Mutational analysis of a modelled antibody Fv against an FeS cluster biogenesis domain-containing protein from Enterococcus

The target was an FeS cluster biogenesis domain-containing protein from Enterococcus, and the sequence studied may be a single domain of it. Proteins of this family are associated with the assembly of iron-sulfur clusters.

Target sequence: MLTLEISPEVAKKITDFKGPNERILLDHEDGQGPFVDHAISCQLNPNFSLLFVDQTYTDAELSDYKLKVETNIGPIFLKESATRLLDQDNRLVIEPTYKRVQLKSDGGILAQDIAFVKKSKDTIRG

The binder was an antibody Fv, a paired VH and VL. Residues of the heavy chain carry the prefix H: and those of the light chain L:, while target residues have no prefix. Numbering ran sequentially along each chain and did not follow an antibody scheme.

Starting Fv: VH: QVQLKQSDAELVKPGASVKISCKASGYIFIDYRIHWVKQKPEQGLDWIGYIFPYNGKAKYNEKFKDKVTLTADKSSSTASMHLNSLTSEDSAVYFCKRGSSRNGYWGQGTTLTVSS VL: DILMTQSHKFMSTSVGDRVSITCKASQDVSYLLAWYQQKPGRSPKVLIYSADLRHTGVPDRFTGSGSGTDFTLTISNVQSEDLTDYFCQQTFNRPLTFGVGTKLELK

Predicted starting complex, target first:
Amino acid sequence: MLTLEISPEVAKKITDFKGPNERILLDHEDGQGPFVDHAISCQLNPNFSLLFVDQTYTDAELSDYKLKVETNIGPIFLKESATRLLDQDNRLVIEPTYKRVQLKSDGGILAQDIAFVKKSKDTIRG
Amino acid sequence: QVQLKQSDAELVKPGASVKISCKASGYIFIDYRIHWVKQKPEQGLDWIGYIFPYNGKAKYNEKFKDKVTLTADKSSSTASMHLNSLTSEDSAVYFCKRGSSRNGYWGQGTTLTVSS
Amino acid sequence: DILMTQSHKFMSTSVGDRVSITCKASQDVSYLLAWYQQKPGRSPKVLIYSADLRHTGVPDRFTGSGSGTDFTLTISNVQSEDLTDYFCQQTFNRPLTFGVGTKLELK
Repeated sequence: MLTLEISPEVAKKITDFKGPNERILLDHEDGQGPFVDHAISCQLNPNFSLLFVDQTYTDAELSDYKLKVETNIGPIFLKESATRLLDQDNRLVIEPTYKRVQLKSDGGILAQDIAFVKKSKDTIRG
Repeated sequence: QVQLKQSDAELVKPGASVKISCKASGYIFIDYRIHWVKQKPEQGLDWIGYIFPYNGKAKYNEKFKDKVTLTADKSSSTASMHLNSLTSEDSAVYFCKRGSSRNGYWGQGTTLTVSS
Repeated sequence: DILMTQSHKFMSTSVGDRVSITCKASQDVSYLLAWYQQKPGRSPKVLIYSADLRHTGVPDRFTGSGSGTDFTLTISNVQSEDLTDYFCQQTFNRPLTFGVGTKLELK
């Protein structure tokens, strides 16, 4: 089973950022789903973000995130196409110089700077 | 340049134990797992397991867990595989490899011959 | 354990031909599938990772395709140096199992 280990430092950042009843997605741009950014899909280096999605999004709208990965802090969901960009054993860690969240594996650094992003249809809250 | 240099071929008697080593160079040893693979003549490849030098933890294919012990020595950048209670079924070429398939770094192989 | 089946142990071809080698997984492995080439007496060499991504330095005549359970390595314009062994490996779930291999031979 594909695995994702969350370092204690990243787990704290997630806990501090996460609101109640949010689902956590490890997202990348593949042209699928409700969070597509067509400007980014122009074949640059793939990037990942952690999306914290509230209940204004339905299960049907999130159906592309069908790959469930159990982590030390609970489930995180991915699109199946993410497996092209990941290895079997993956980790979220803090790089020591700038304290950025990195996605790493035995293939090296898979993503340099993982953004934490809230997703809600209630956009007037910012 | 990443290199994995394995120890020389071994000829041993049944019932003995052997240690096959894999000396890593050209990268930060603790950043990557070292996998071990068995290949018998004219047969496929069997994944044995890996050792993660960062924390010293190993994962084993259940098929090999009573046969094999994997270790890593950070100070010498060397991963080792210990095989016990050798039989003729253990005669094979053994490879170490660094990390995932995206990084294609394999040792040269170590031939183990178990013969009475 | 996930069984990886390469249905042909031997395949005959000629230089310049197009050949396709198949690999089937007993369970869904998504895209976590690699293809290796191995010449006699040598270590395996990765050709394709993540089902269809060509490793650095691998000629573009080698193409991987498929996902889930059915995977194909296609060699277009076969060269004499391509007449050797090929095998797949799933990297989705431990143990990380290999196919038994397909030997590509001169017709």

The site combined a helical stretch (E80, S81, T83, R84, L85), strand residues (D89, R91, K104) and loops (M1, L2, L86 to Q88, S105 to G108, L110). It was mixed in charge, with acids at E80, D87, D89 and D106 and bases at R84, R91 and K104. In the starting model, H:R33 formed salt bridges with D89 and D106, and H:R102 formed one with D87. H:S100 hydrogen-bonded to D87. On the light chain, L:S30 and L:Y31 lay against the helix, L:D52 paired with R84, and L:F92 and L:N93 met M1. All structures and binding outcomes described here were computed, not measured in an experiment.

1. Binding was evaluated for L:R94Y, in CDR-L3, which helped predicted binding. L:R94 had formed a salt bridge with D89. L:Y94 gave up that charge pair but hydrogen-bonded to D89 and also packed on Q88, while the backbone of L:F92 gained a hydrogen bond to Q88. The contact of L:Y31 with S81 was lost. The gain probably reflected the tyrosine's ability to combine a polar contact with aromatic packing. L:R94Y was carried forward as the current lead.

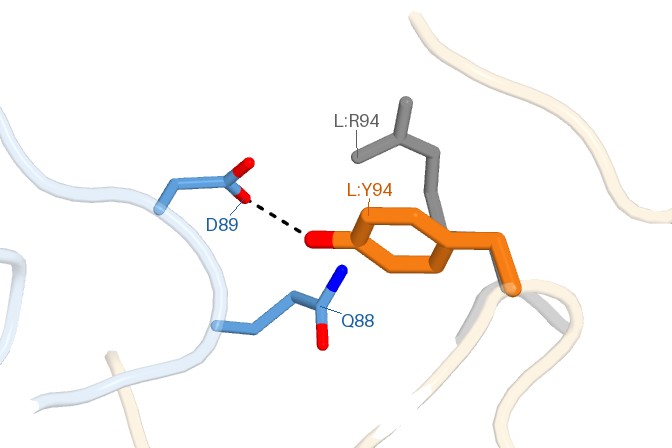
Close-up of L:R94Y with target residues Q88 and D89, showing the old side chain in gray, the new one in orange and the target in blue. Throughout, dashed lines are the polar contacts of just the one model drawn; the description keeps to bonds found in a majority of the models.

2. The H:S100N/H:R102Y form of the binder, altered twice in CDR-H3, was predicted to grip the target far less tightly. In the current lead, H:S100 hydrogen-bonded to D87 and packed on D87 and D106. H:R102 formed a salt bridge with D87 and hydrogen-bonded to the backbone of R84, L85 and L86. The mutant had no reliable modelled pose, so its new contacts could not be read. Tyrosine lacks the positive charge that had faced D87, which may have contributed, but the two mutations were not separated. The current lead was retained.

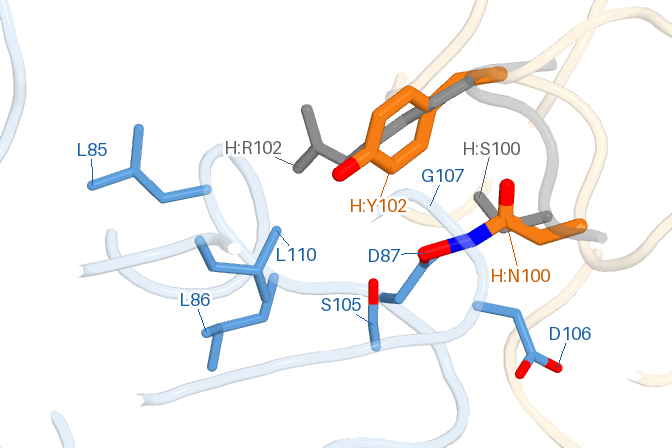
Close-up of H:S100N and H:R102Y with target residues L85, L86, D87, S105, D106, G107 and L110.

3. If L:F92Y in CDR-L3 were tested, it would be expected to come out level with the current lead. L:F92 met M1 through a backbone-to-backbone hydrogen bond and side-chain packing, and its backbone also bonded to Q88. L:Y92 kept both backbone bonds but lost the packing on M1, and H:R102 lost its bond to the backbone of R84. The small effect was plausibly due to the surviving backbone contacts, which do not depend on the side chain's own chemistry. The mutation was not carried forward.

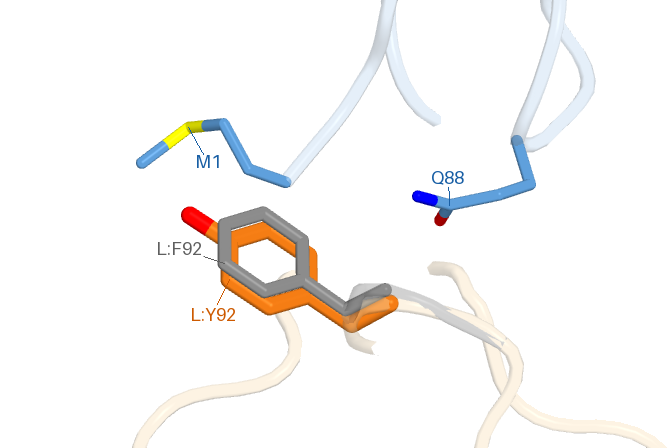
Close-up of L:F92Y with target residues M1 and Q88.

4. Binding was evaluated for H:F52L/L:L53T/L:Y94E, which hurt predicted binding severely. H:F52, in CDR-H2, had made only marginal contact with R91 and D106, and L:L53, in CDR-L2, was similarly peripheral to R84. L:Y94 was more engaged, packing on Q88 and D89 and hydrogen-bonding to D89. The mutant's pose was too uncertain to interpret. A glutamate at L:94 would place negative charge near D89, a likely source of repulsion, although the other two mutations may also have contributed. The current lead was unchanged.

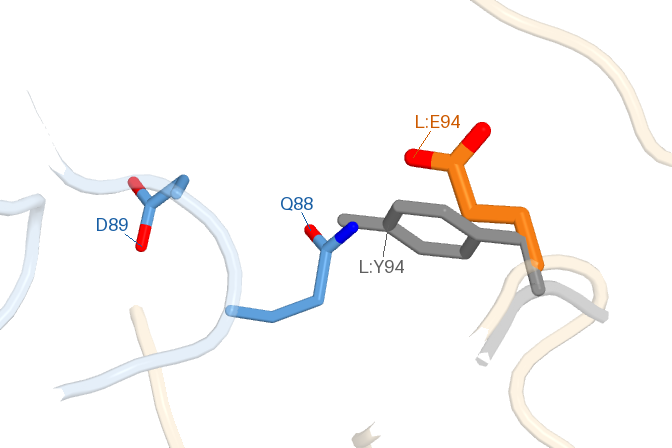
Close-up of L:Y94E with target residues Q88 and D89.

5. The L:T91V form of the binder, altered in CDR-L3, was predicted to grip the target just as tightly. Both L:T91 and L:V91 only skimmed Q88. H:S100 lost its packing on D87, without a visible effect on the prediction. The exchange of a small polar side chain for one of similar size probably mattered little because the position was so lightly engaged. The current lead was retained.

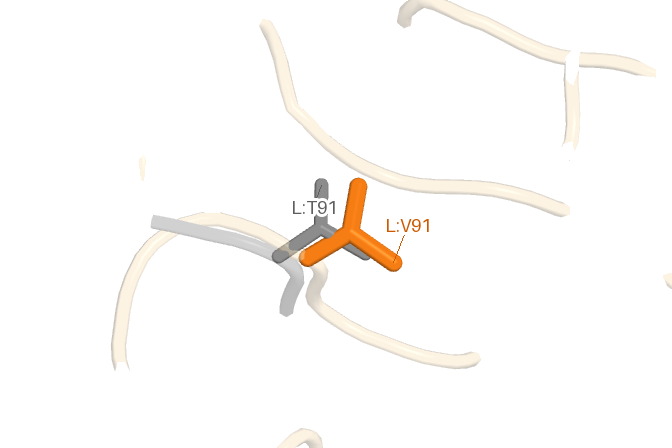
Close-up of L:T91V, in which no target residue is close enough to be drawn.

6. If H:Y32F/L:S30E were tested, it would be expected to come out far behind the current lead. H:Y32, in CDR-H1, had packed on D106 and G107, and H:F32 packed on D106 and G108. The change in CDR-L1 was more disruptive: L:S30 had hydrogen-bonded to E80 and T83, whereas L:E30 made only slight contact with T83. L:S50 also lost its contacts with R84. Introducing an acid near E80 was probably unfavourable, though the pair was not tested separately. The current lead stood.

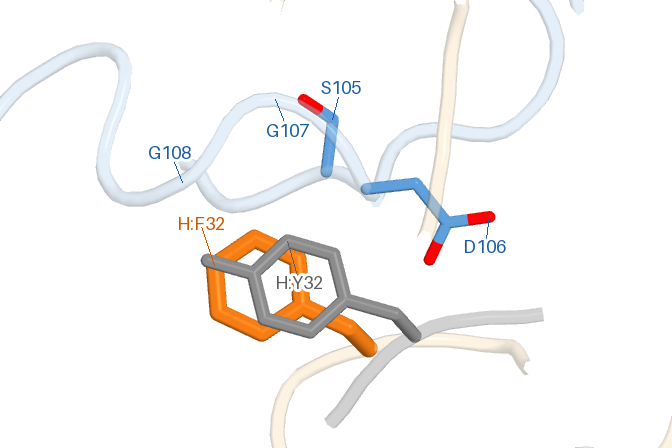
Close-up of H:Y32F with target residues S105, D106, G107 and G108.

7. Binding was evaluated for H:G99K/L:D52E, which hurt predicted binding. In CDR-H3, H:G99 had lain at the margin of D106, while H:K99 formed a salt bridge with D87. H:S100 lost its hydrogen bond to D87 and its packing on D87 and D106, and H:S101 took up new contacts with D87. In CDR-L2, L:E52 preserved the salt bridge that L:D52 had made with R84. The new lysine charge pair apparently did not compensate for the displaced serine contacts. Neither mutation was carried forward.

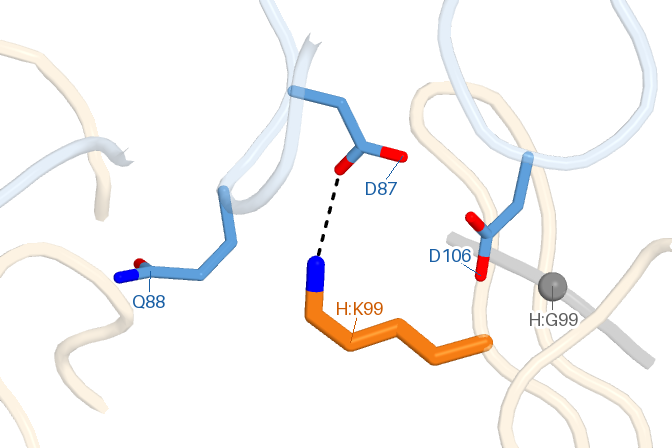
Close-up of H:G99K with target residues D87, Q88 and D106.

8. The H:S100L form of the binder, a single change in CDR-H3, was predicted to grip the target far less tightly. H:S100 had hydrogen-bonded to D87 and packed on D87 and D106. No dependable pose was obtained for the leucine mutant. Leucine is larger than serine and its side chain cannot hydrogen-bond, so it was probably a poor match for this acidic surface. Because nothing else was altered, the loss could be assigned to this position. The current lead was retained.

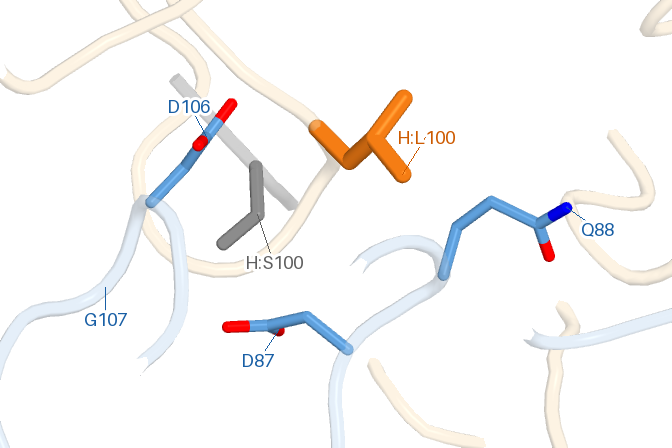
Close-up of H:S100L with target residues D87, Q88, D106 and G107.

9. If H:D31E/H:Y50R/H:G99N were tested, it would be expected to come out far behind the current lead. All three original residues, one in each heavy-chain CDR, had made marginal contacts: H:D31 with R91 and D106, H:Y50 with D89, and H:G99 with D106. The mutant could not be placed with confidence. H:D31E preserved charge, and an arginine near D89 might have seemed compatible, so the available contacts did not explain the result or identify the responsible mutation. The current lead was unchanged.

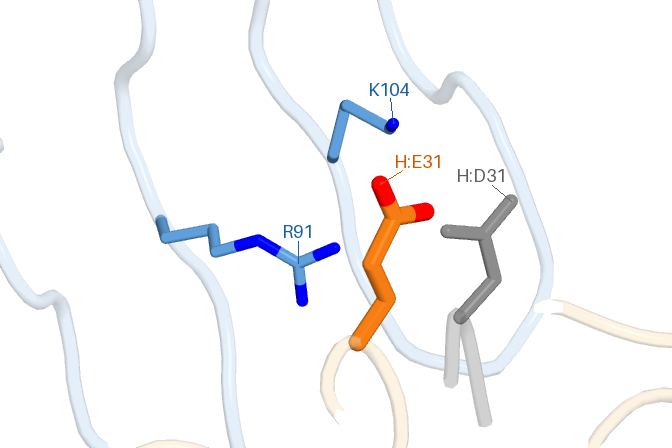
Close-up of H:D31E with target residues R91 and K104.

10. Binding was evaluated for H:D31N/H:R102Y/L:L32I, which hurt predicted binding severely. H:D31 and L:L32 were lightly engaged, the latter near L2, T83 and L86. H:R102 made the salt bridge with D87 and the hydrogen bonds to the backbone of R84, L85 and L86. The model gave no trustworthy pose for the mutant. Loss of the arginine's charge opposite D87 was a plausible contributor, but the combination did not isolate it. The current lead stood.

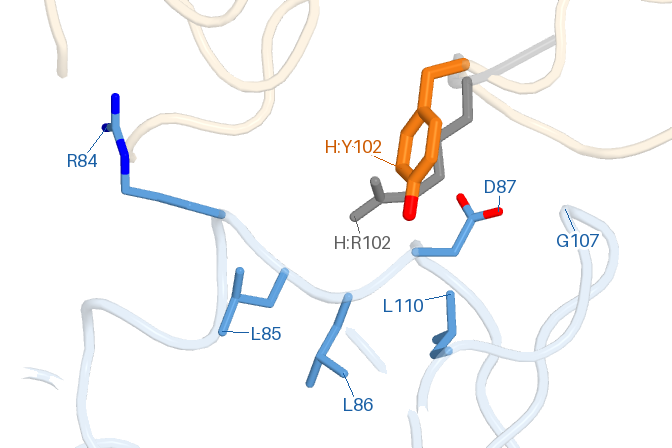
Close-up of H:R102Y with target residues R84, L85, L86, D87, G107 and L110.

11. The H:G56D/L:L32M form of the binder was predicted to grip the target more tightly. Position H:56, in CDR-H2, had no steady target contact before or after the change. In CDR-L1, L:L32 had only brushed L2, T83 and L86, whereas L:M32 packed on T83 and D87. The longer methionine side chain may have filled this part of the interface better, although a contribution from H:D56 could not be excluded. Both mutations entered the current lead.

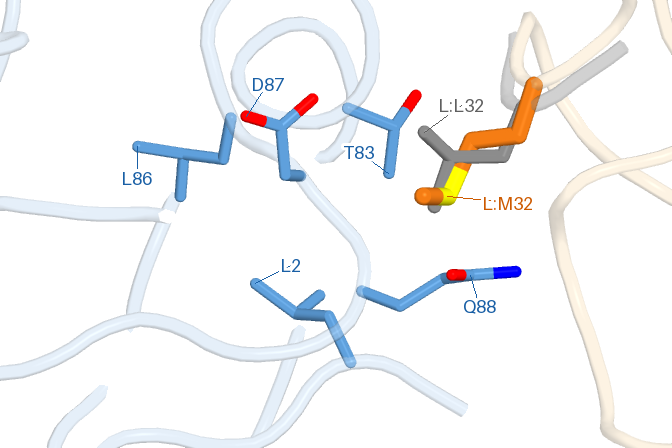
Close-up of L:L32M with target residues L2, T83, L86, D87 and Q88.

12. If L:F92Y were tested in this new background, it would be expected to come out level with the current lead. The backbone-to-backbone hydrogen bond with M1 was present with either residue, and L:Y92 additionally packed on M1. That extra contact brought no discernible predicted gain, again suggesting that the shared backbone bond mattered more than the added hydroxyl. The current lead kept L:F92.

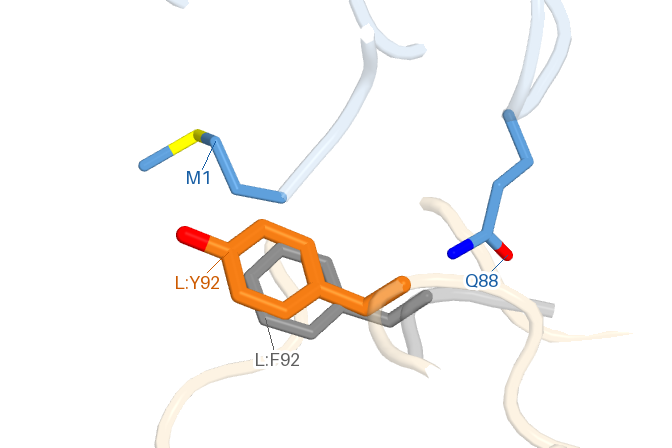
Close-up of L:F92Y, in the updated background, with target residues M1 and Q88.

13. Binding was evaluated for H:Y54S/H:G104D/L:F92Y, which helped predicted binding. H:54, in CDR-H2, and H:104, in CDR-H3, lacked steady target contacts before and after mutation. L:Y92 retained the backbone bond to M1 and packed on it. Elsewhere, H:Y32 lost its packing on G108 and H:S100 its packing on D87. The contacts therefore did not account for the gain. As L:F92Y alone had been neutral, the heavy-chain mutations or their combination with it may have been responsible. All three were carried forward.

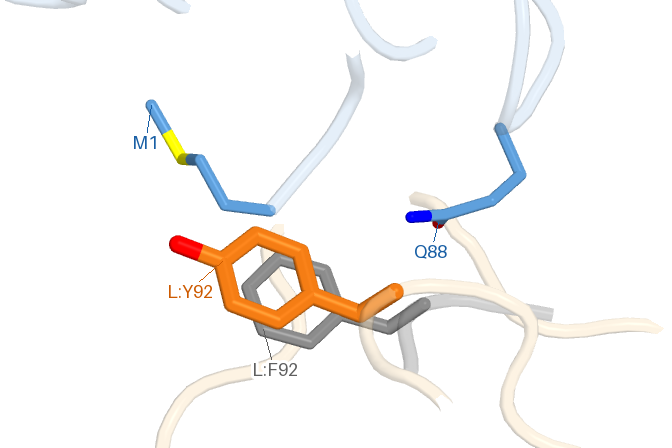
Close-up of L:F92Y, from the triple mutant, with target residues M1 and Q88.

14. The L:Y31H/L:S50D/L:N93M form of the binder was predicted to grip the target less tightly. L:H31 still packed on R84, as L:Y31 had, and L:D50 added a salt bridge with R84. In CDR-L3, however, L:N93 had hydrogen-bonded to the backbone of M1, while L:M93 made only weak contact with M1 and Q88. H:R102 also lost its bonds to the backbone of R84 and L85. The lost polar contacts probably outweighed the added charge pair, but the individual effects remained unresolved. The current lead was retained.

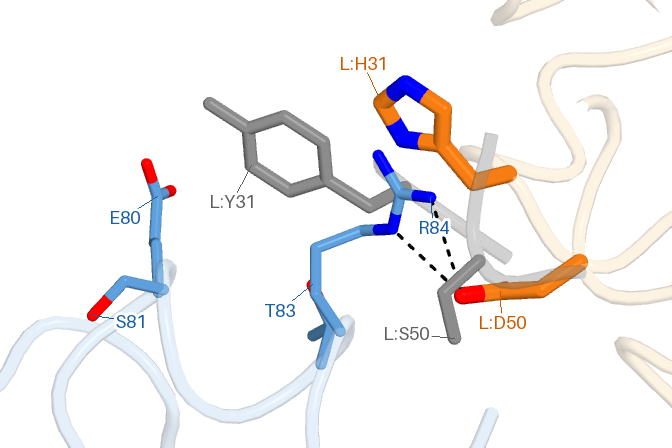
Close-up of L:Y31H and L:S50D with target residues E80, S81, T83 and R84.

15. If L:Y31I/L:M32L/L:Y92L were tested, it would be expected to come out far behind the current lead. L:I31 packed on T83 and R84. L:L32 packed on L2 and T83 but lost the methionine's contacts with D87 and Q88. L:L92 kept the backbone bond and packing with M1, and its backbone gained a bond to Q88. L:S30 lost its hydrogen bond to and packing on T83. These losses may have contributed, but no single mutation could be blamed. The current lead was unchanged.

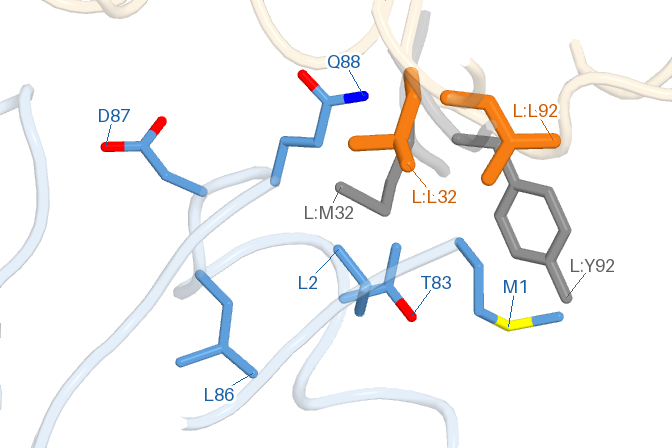
Close-up of L:M32L and L:Y92L with target residues M1, L2, T83, L86, D87 and Q88.

16. Binding was evaluated for H:S100G/L:Y31T/L:Y94V, which hurt predicted binding severely. H:G100 lost the hydrogen bond to D87 and merely approached D106. L:V94 lost the hydrogen bond to D89 and most of the packing on Q88 and D89. L:T31 still packed on R84 and gained a hydrogen bond to T83. Glycine and valine have no side-chain group for hydrogen bonding, a likely disadvantage beside these acids, although the three effects were not separated. The current lead stood.

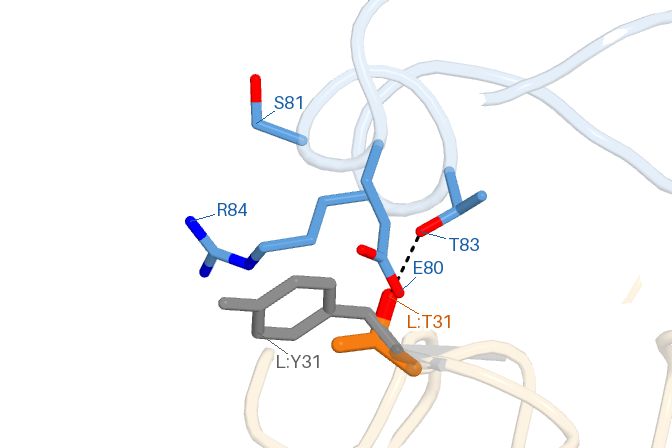
Close-up of L:Y31T with target residues E80, S81, T83 and R84.

17. The H:S100D/L:M32T form of the binder was predicted to grip the target far less tightly. H:S100 had hydrogen-bonded to D87 and packed on D106, and L:M32 had packed on T83, D87 and Q88. The mutant's pose was not reliable enough to show what replaced these contacts. An aspartate at H:100 would bring negative charge towards D87 and D106, which was probably unfavourable, but the threonine may also have contributed. Neither mutation was carried forward.

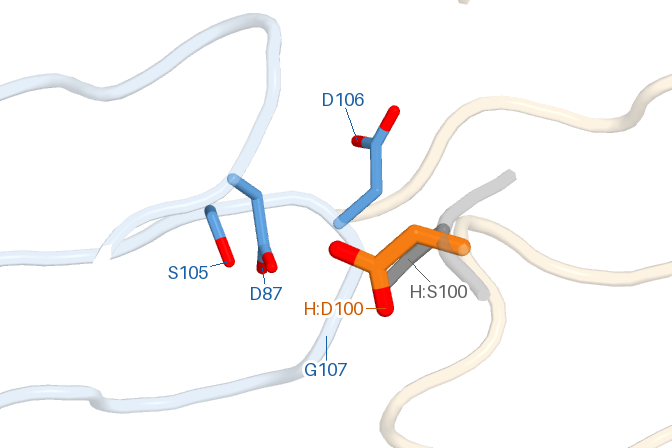
Close-up of H:S100D with target residues D87, S105, D106 and G107.

The overall best design was therefore the lead established by the H:Y54S/H:G104D/L:F92Y mutant, which also contained L:R94Y, H:G56D and L:L32M. It was predicted to bind far better than the starting Fv, with a confidently modelled interface.

Final Fv: VH: QVQLKQSDAELVKPGASVKISCKASGYIFIDYRIHWVKQKPEQGLDWIGYIFPSNDKAKYNEKFKDKVTLTADKSSSTASMHLNSLTSEDSAVYFCKRGSSRNDYWGQGTTLTVSS VL: DILMTQSHKFMSTSVGDRVSITCKASQDVSYMLAWYQQKPGRSPKVLIYSADLRHTGVPDRFTGSGSGTDFTLTISNVQSEDLTDYFCQQTYNYPLTFGVGTKLELK

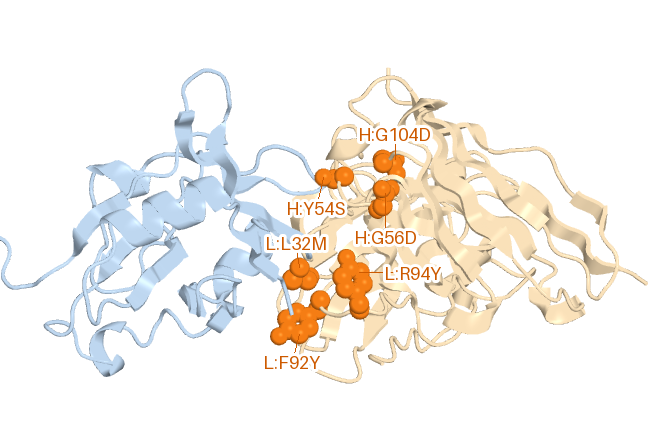
The whole final complex, with the target in pale blue, the binder in pale orange and the side chains that differ from the start as orange spheres.

Taken together, the predictions favored a binder that met the target's acidic patch with positive charge and compact polar groups. H:R33, which was never varied, kept its salt bridges with D89 and D106. H:R102 paired with D87 and bonded to the nearby backbone; both mutants with tyrosine there fared far worse, though always alongside other changes. At H:100, a small hydrogen-bonding serine was favored. Leucine alone was strongly unfavorable, while asparagine, glycine and aspartate failed only in combinations.

On the light chain, tyrosine at L:94 was favored over arginine beside Q88 and D89, while glutamate and valine appeared only in poorer combinations. Methionine at L:32 suited the surface around T83, D87 and Q88, although its gain came together with H:G56D. L:S30 supplied polar contacts to E80 and T83, where added negative charge is best avoided. L:D52 paired with R84, and glutamate could preserve that pairing. Near M1, L:N93 offered a side-chain hydrogen bond, whereas L:92 tolerated either phenylalanine or tyrosine and relied largely on its backbone.

The benefit associated with H:Y54S and H:G104D remained unexplained by direct contacts. The predictions thus advised against placing acids beside D87, D89 or E80, against greasy bulk at H:100, and against assuming that a new salt bridge will repay the loss of established contacts.